Mutational analysis of a nanobody modelled against the archaeal UPF0201 protein ANME2D_01094

The target is UPF0201 protein ANME2D_01094, from Archaea, and the binder is a nanobody of 116 residues. The target site poses a mixed chemical problem: exposed hydrophobic and aromatic side chains lie among arginines, with a pair of glutamates at one edge. A binder has to cover the greasy surface, answer the positive charge and avoid crowding the negative one. Every structure and every outcome described here is computed; nothing has been measured. Residues are numbered sequentially along each chain shown, not by an antibody scheme.

Target sequence: MNITVRISALIYPTEVEERVRTAITNLFPIELHLQDFGVPRLYSEGNLESLRKLHMLLREVRILDTARSVLLAGIRGSTTQFSLNKQVAFIGGVNFPAVEESLGSIYVDISAESKEDLLKIIDWLAPQTIDGKPIEEIEL

Starting nanobody sequence: EVKLVESGGGLVQPGGSLRLSCAASGSDIYLLPMGWYRQTPGKQRDLVADIEFFGDTYYGDSVKGRFTISRDNTKNTVYLQMNSLKPEDTAVYYCYGLDWRFEPYWGQGTQVTVSS

In the starting model, the target's Phe37 is covered by the binder's Tyr37, Tyr96, Leu98, Pro104 and Trp106. The binder's Asp50 and Glu52, both in the second binding loop (CDR2), form salt bridges with the target's Arg41, which also touches Pro33 of the first loop (CDR1) and Phe102 of the third (CDR3). Elsewhere in CDR2, Phe53 and Phe54 lie against Gln81, Tyr58 covers Tyr12, Pro13 and Val39, and Asp56 hydrogen-bonds to Tyr107 and to the backbone of Ser105, although it sits close to the like-charged Glu100.

The first variant carries p.Arg101Ser, in CDR3. Assessed computationally, it is predicted to outperform the starting design, and it becomes the current lead. Neither Arg101 nor Ser101 makes a steady contact with the target. Nearby, Trp100 gains contact with the target's Tyr43, while Phe102 loses its contact with Ser8 and its backbone hydrogen bond to Gln35. One possible reason is that removing a positive charge suits a surface that already presents Arg6 and Arg41, but the contacts alone do not settle it.

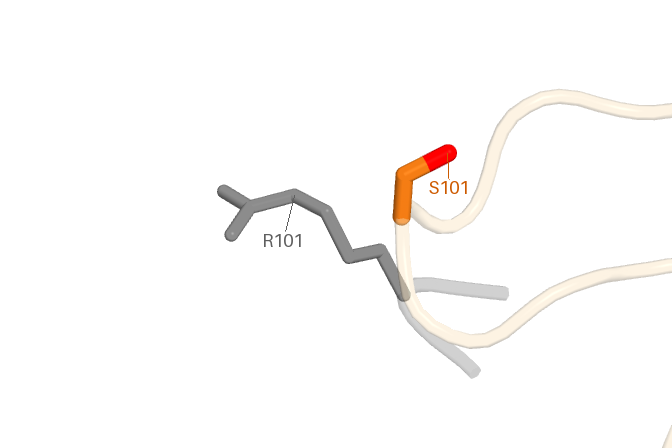
The p.Arg101Ser site with the old side chain in gray and the new one in orange; target residues would be blue, but none is close enough to be drawn. These views use one predicted model apiece and draw its polar contacts as dashes; the text follows the consensus of the predictions, so the two can differ.

The next variant introduces p.Pro104Gly near the end of CDR3. This mutation probably leaves the binder holding the target less tightly, by prediction, and the current lead stands. Pro104 rests against the target's Phe37, whereas the position of Gly104 is not modelled with confidence. Glycine has no side chain with which to replace proline's hydrophobic contact, which may account for the loss.

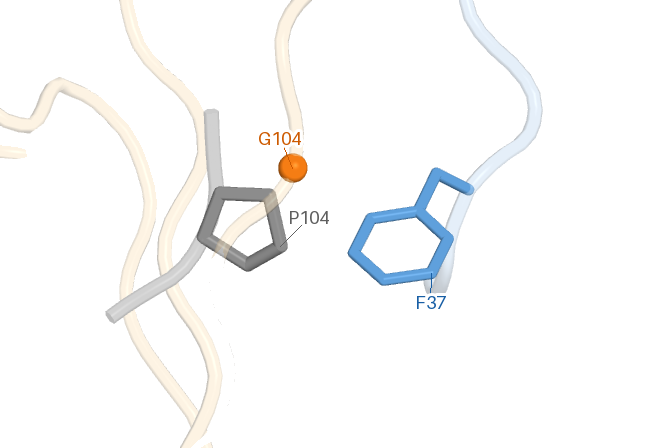
The p.Pro104Gly site, with the target's Phe37.

At the same position, p.Pro104Val yields a binder that, compared to the current lead, is predicted to grip the target less firmly, so it is not carried forward. Valine is hydrophobic, as proline is, yet its placement beside Phe37 is also uncertain. Hydrophobic character alone therefore does not appear to be enough here; proline's rigidity may matter as well.

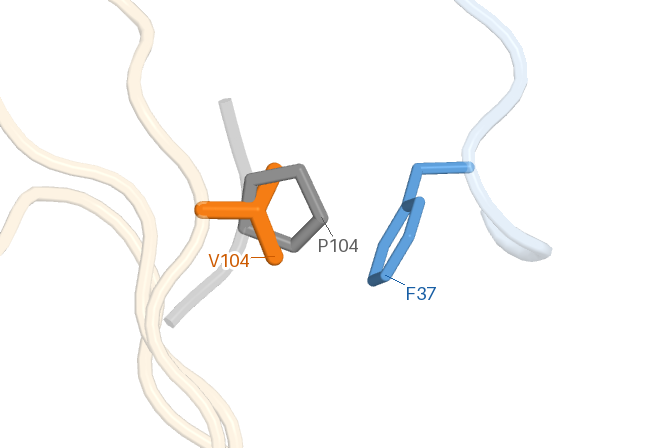
The p.Pro104Val variant laid onto the earlier design's pose, with the target's Phe37.

The variant p.Asp50Glu changes the CDR2 residue that contacts Val39 and forms a salt bridge with Arg41. Against the target, it is predicted to perform on par with the current lead, which is retained. Glu50 keeps both interactions and adds a side-chain hydrogen bond to the backbone of Val39, while the binder's Tyr37 gains one to the backbone of Gly38. The level result is plausible because one acid replaces another and the charge pairing survives; the extra hydrogen bonds bring no predicted gain.

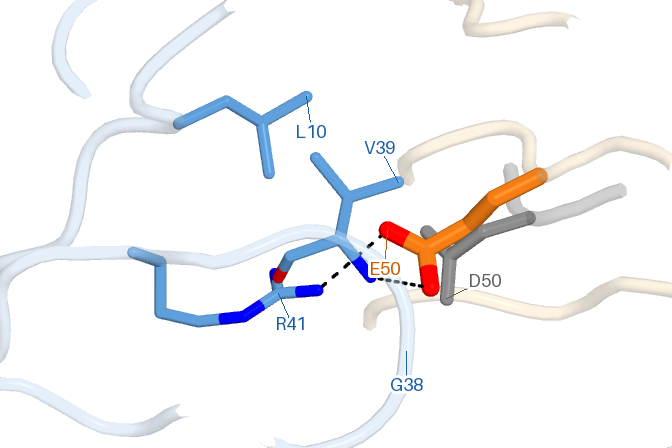
The p.Asp50Glu site, with the target's Leu10, Gly38, Val39 and Arg41.

The double variant p.Tyr30Arg/p.Pro33Ser alters two CDR1 residues. The predicted call is a large reduction in binding, and the current lead stays in place. Beforehand, Tyr30 lies against the target's Gln81 and Pro33 against Arg41; afterwards, neither new side chain has a dependable position. The swap replaces an aromatic and a hydrophobic residue with a charged and a small polar one, which may weaken this edge of the interface. The two mutations are made together, so this variant cannot divide the loss between them.

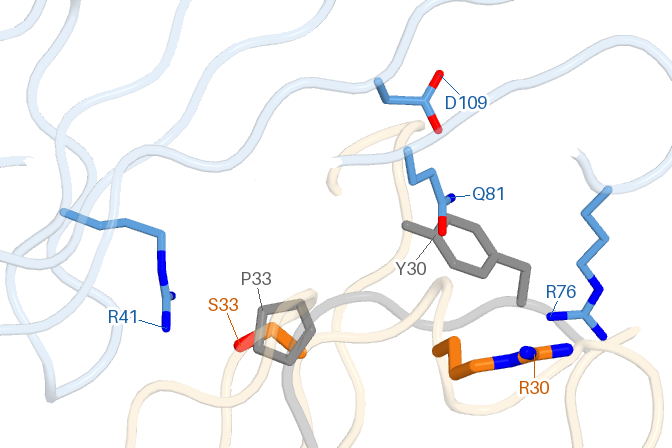
The p.Tyr30Arg/p.Pro33Ser variant laid onto the earlier design's pose, with the target's Arg41, Arg76, Gln81 and Asp109.

The variant p.Ile29Val/p.Pro104Gly pairs a conservative CDR1 change with the glycine substitution in CDR3. With both in place, predicted binding falls, and the current lead is unchanged. Residue 29 has no steady target contact in either form, and Gly104 keeps only a marginal touch on Phe37. Tyr37 and Leu98 pick up contacts with Gly38 and Arg41 respectively, but Glu52 loses Leu10, and Asp56 loses both Gly104 of the target and its hydrogen bond to the backbone of Ser105. Since p.Pro104Gly alone is also predicted to be worse in this background, the loss of proline's contact is a likely contributor; p.Ile29Val offers no visible compensation.

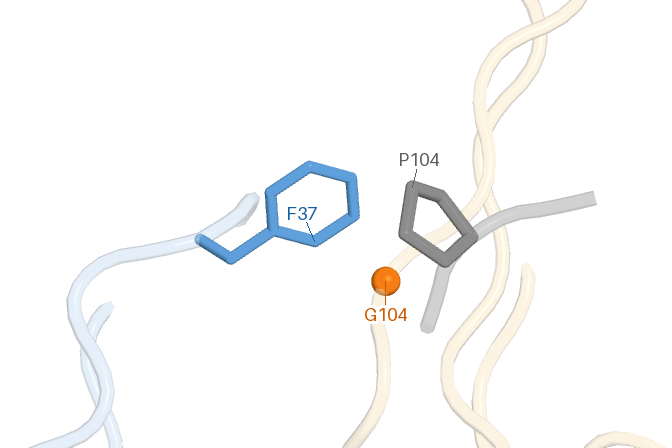
The p.Pro104Gly site in the p.Ile29Val/p.Pro104Gly variant, with the target's Phe37.

Position 50 is next changed from acid to hydrocarbon by p.Asp50Leu. Assessed in the same way, this binder is predicted to outperform the current lead by a large margin, and it becomes the new lead. The salt bridge from position 50 to Arg41 disappears, and Leu50 makes only slight contact with Leu10 and Val39. Glu52 still pairs with Arg41, however, and Asp56 moves out of its unfavourable proximity to Glu100 and hydrogen-bonds to the backbone of Glu101. A plausible reading is that one acid is enough for Arg41, leaving position 50 free to be nonpolar beside Leu10 and Val39. The modest direct contacts do not fully explain so large a predicted gain.

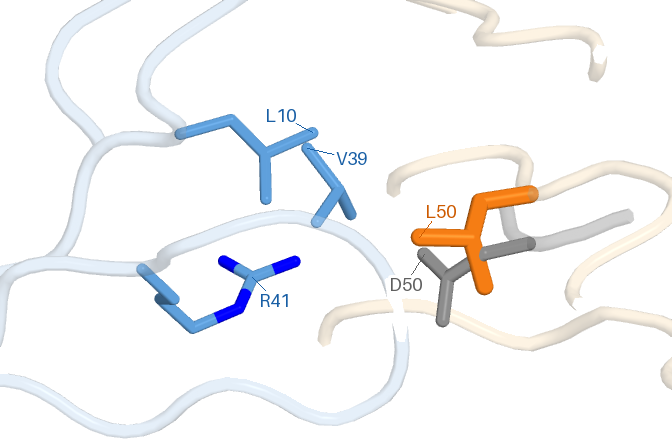
The p.Asp50Leu site, with the target's Leu10, Val39 and Arg41.

In this new background, p.Gly55His/p.Pro104Gly changes the tip of CDR2 together with the end of CDR3. The pair probably leaves the binder holding the target much less tightly, by prediction, and it is set aside. Gly55 scarcely meets Glu100, whereas His55 lies against it; Gly104 loses steady contact with Phe37. Asp56 is again close to Glu100 and loses its contacts with Glu101 and Tyr107. The bulk of histidine may disturb the neighbouring aspartate, but the double change does not show how much each mutation contributes.

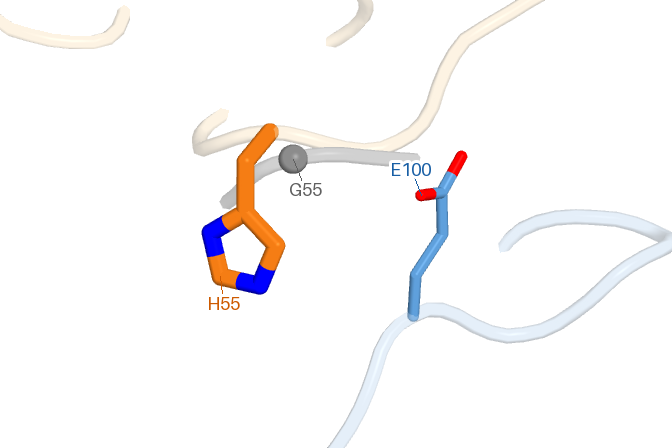
The p.Gly55His site in the p.Gly55His/p.Pro104Gly variant, with the target's Glu100.

Taken alone on the Leu50 lead, p.Pro104Gly yields a binder that is predicted to grip the target far less firmly, and the lead is kept. Pro104 again covers Phe37 beforehand, and Gly104 again lacks a confident position. The missing hydrophobic side chain remains the simplest inference.

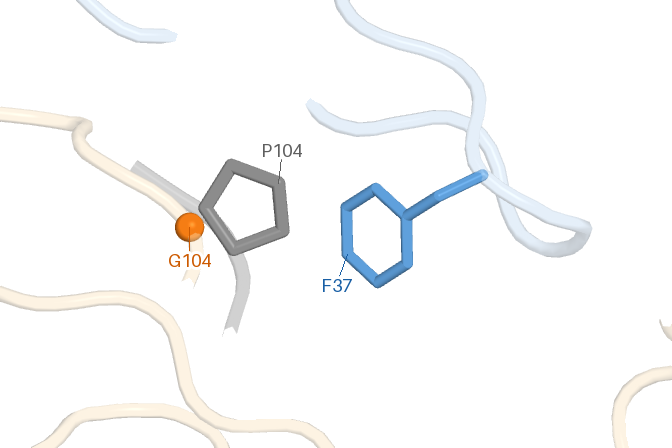
The p.Pro104Gly site on the Leu50 lead, with the target's Phe37.

The variant p.Trp100Tyr trades one aromatic residue for a smaller one in CDR3. Against the target, it is predicted to perform far worse than the current lead, and it is not carried forward. Trp100 spans Arg6, Gln81, Tyr107, Val108 and Asp109, with a backbone hydrogen bond to Arg6; Tyr100 reaches only Arg6 and Asp109. Thr57 gains hydrogen bonds to Glu100, but these do not offset the predicted loss. Tyrosine's smaller ring probably covers too little of this surface.

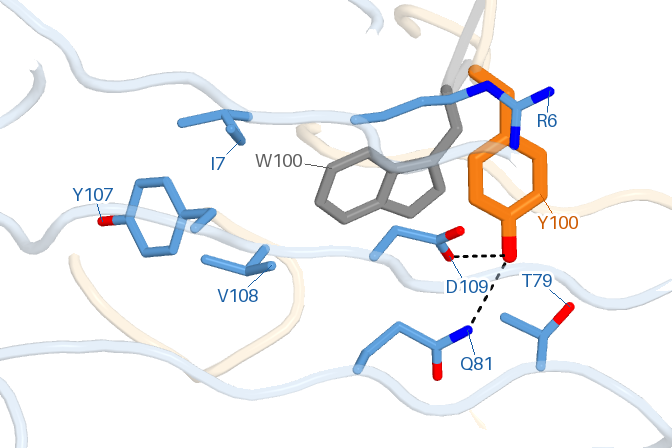
The p.Trp100Tyr site, with the target's Arg6, Ile7, Thr79, Gln81, Tyr107, Val108 and Asp109.

The variant p.Gly55His tests the histidine without a change at position 104. The predicted call is reduced binding, and the lead is unchanged. Here His55 meets Glu100 only marginally, much as Gly55 does. Asp28 gains a salt bridge with the target's Arg76, yet Asp56 loses its contact with Glu101 and its hydrogen bond to that residue's backbone. As before, the larger side chain may be disturbing Asp56.

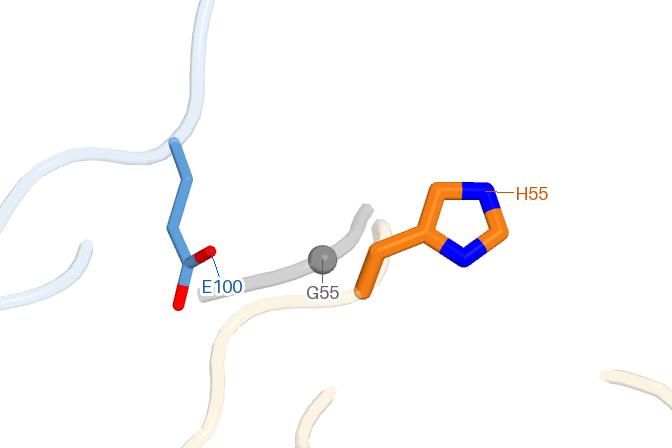
The p.Gly55His site, with the target's Glu100.

The variant p.Tyr30Trp/p.Tyr58Phe replaces two aromatic residues with two others, one in CDR1 and one in CDR2. With both in place, binding is predicted to fall, and the lead stays. The contacts give no explanation: residue 30 still lies against Arg76, and residue 58 still covers Tyr12, Pro13 and Val39. The changes add bulk at one site and remove a polar hydroxyl at the other, but which matters is unresolved.

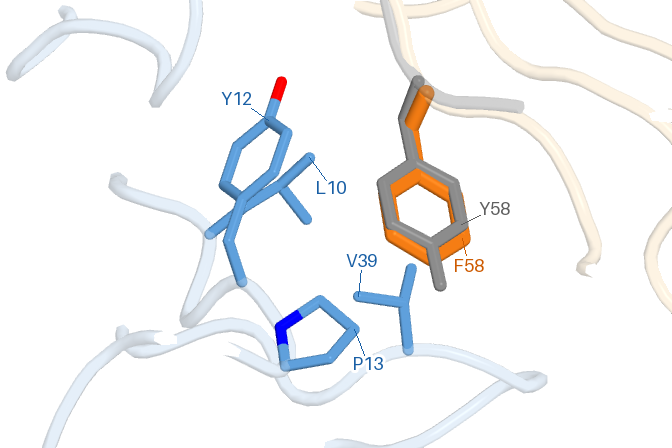
The p.Tyr58Phe site in the p.Tyr30Trp/p.Tyr58Phe variant, with the target's Leu10, Tyr12, Pro13 and Val39.

The variant p.Pro33Ala isolates the CDR1 proline. Assessed against the current lead, it is predicted to underperform by a wide margin and is dropped. Pro33 sits against Arg41, while Ala33 only grazes it. Leu32 also loses Tyr107, and Asp56 returns to the vicinity of Glu100. Alanine's smaller side chain offers less surface to Arg41, a likely part of the cause.

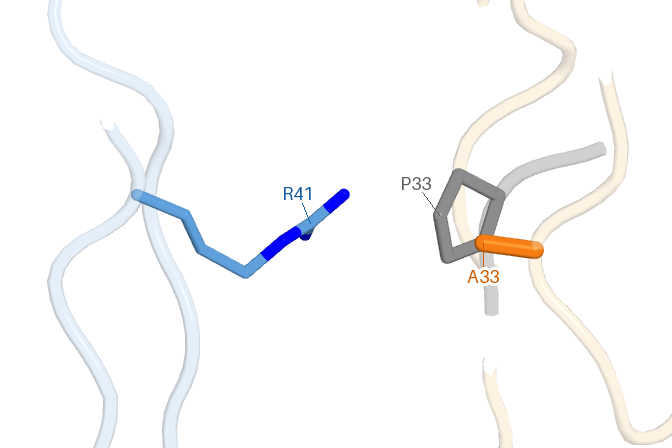
The p.Pro33Ala site on the Leu50 lead, with the target's Arg41.

In CDR3, p.Phe102Asn probably leaves the binder holding the target much less tightly, by prediction, so the lead stands. Phe102 contacts Arg6, Ser8 and Tyr43 and makes a backbone hydrogen bond to Gln35; Asn102 has no confidently modelled position. A small polar side chain cannot supply the same aromatic surface, which may explain the drop.

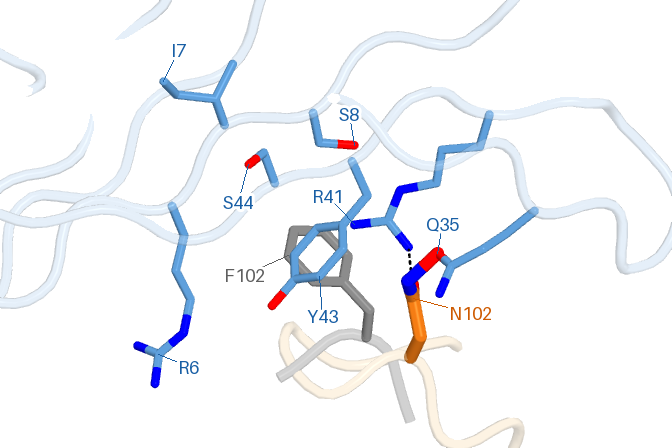
The p.Phe102Asn site, with the target's Arg6, Ile7, Ser8, Gln35, Arg41, Tyr43 and Ser44.

The variant p.Asp99Thr/p.Pro104Gly combines a new CDR3 change with the glycine already examined. It yields a binder that, compared to the current lead, is predicted to grip the target more firmly, and it becomes the new lead. Residue 99 has no steady target contact before or after, and Gly104 gives up the contact with Phe37. Ser101 gains Arg6, while Trp100 loses its contact and backbone hydrogen bond there. Because p.Pro104Gly alone is predicted to be far worse in the same background, the benefit appears to depend on p.Asp99Thr. Whether threonine would help without glycine is untested, and the contacts do not explain the gain.

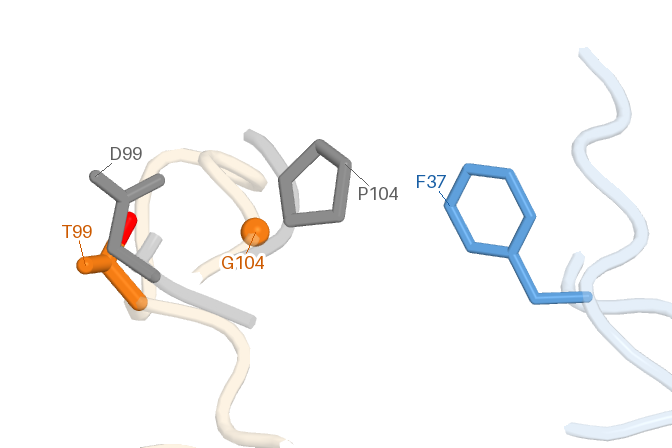
The p.Asp99Thr/p.Pro104Gly variant, with the target's Phe37.

On this lead, p.Pro33Ala is examined again. Against the target, the variant is predicted to perform far worse than the current lead, which is retained. Ala33 again barely reaches Arg41, Leu32 loses Tyr107, and Asp56 loses Glu101. Added contacts from Phe53 and Phe54 to Tyr107 do not compensate. The repeated result supports the inference that proline's larger nonpolar surface is useful here.

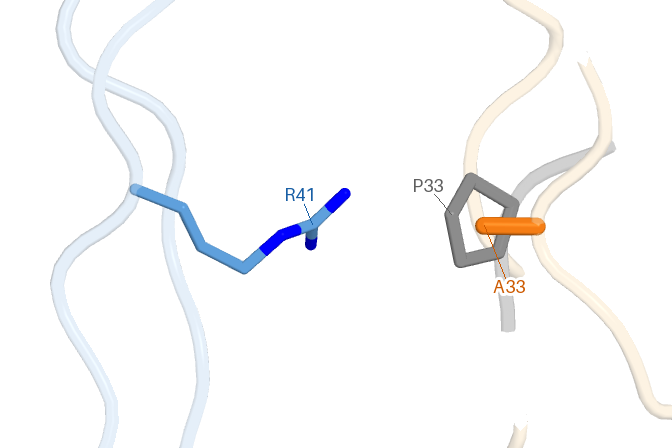
The p.Pro33Ala site on the lead carrying Thr99 and Gly104, with the target's Arg41.

The best design overall therefore carries p.Asp50Leu, p.Asp99Thr, p.Arg101Ser and p.Pro104Gly, and is predicted to bind far better than the starting nanobody.

Final nanobody sequence: EVKLVESGGGLVQPGGSLRLSCAASGSDIYLLPMGWYRQTPGKQRDLVALIEFFGDTYYGDSVKGRFTISRDNTKNTVYLQMNSLKPEDTAVYYCYGLTWSFEGYWGQGTQVTVSS

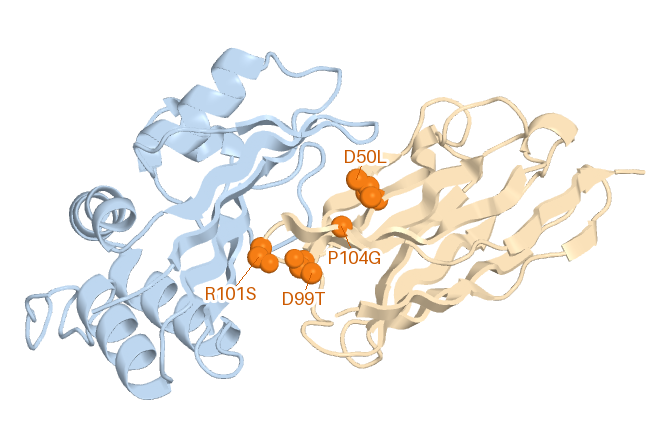
The whole final complex, with the target in pale blue, the binder in pale orange, and the side chains that differ from the start shown as orange spheres.

Taken together, the predictions favor a binder that lays nonpolar and aromatic surface across this site and uses acids sparingly. In CDR3, position 100 favors tryptophan, whose reach over Gln81, Tyr107, Val108 and Asp109 tyrosine does not match, and position 102 favors phenylalanine against Arg6, Ser8 and Tyr43. In CDR1, position 33 favors proline beside Arg41, with alanine predicted to be far worse in two backgrounds. In CDR2, position 50 favors leucine over either acid, while Glu52 keeps the salt bridge with Arg41. Position 55 favors glycine, leaving Asp56 free to hydrogen-bond around Ser105, Glu101 and Tyr107.

Other lessons are less certain. Serine is favored over arginine at position 101, though only those two are compared. Tyrosines at positions 30 and 58 are best kept, but their changes are never tested singly. Position 104 depends on its surroundings: proline is favored over glycine or valine when Asp99 is present, whereas glycine is accepted alongside Thr99. The predictions thus advise against trimming the large CDR3 aromatics, adding bulk at position 55, or judging position 104 apart from position 99.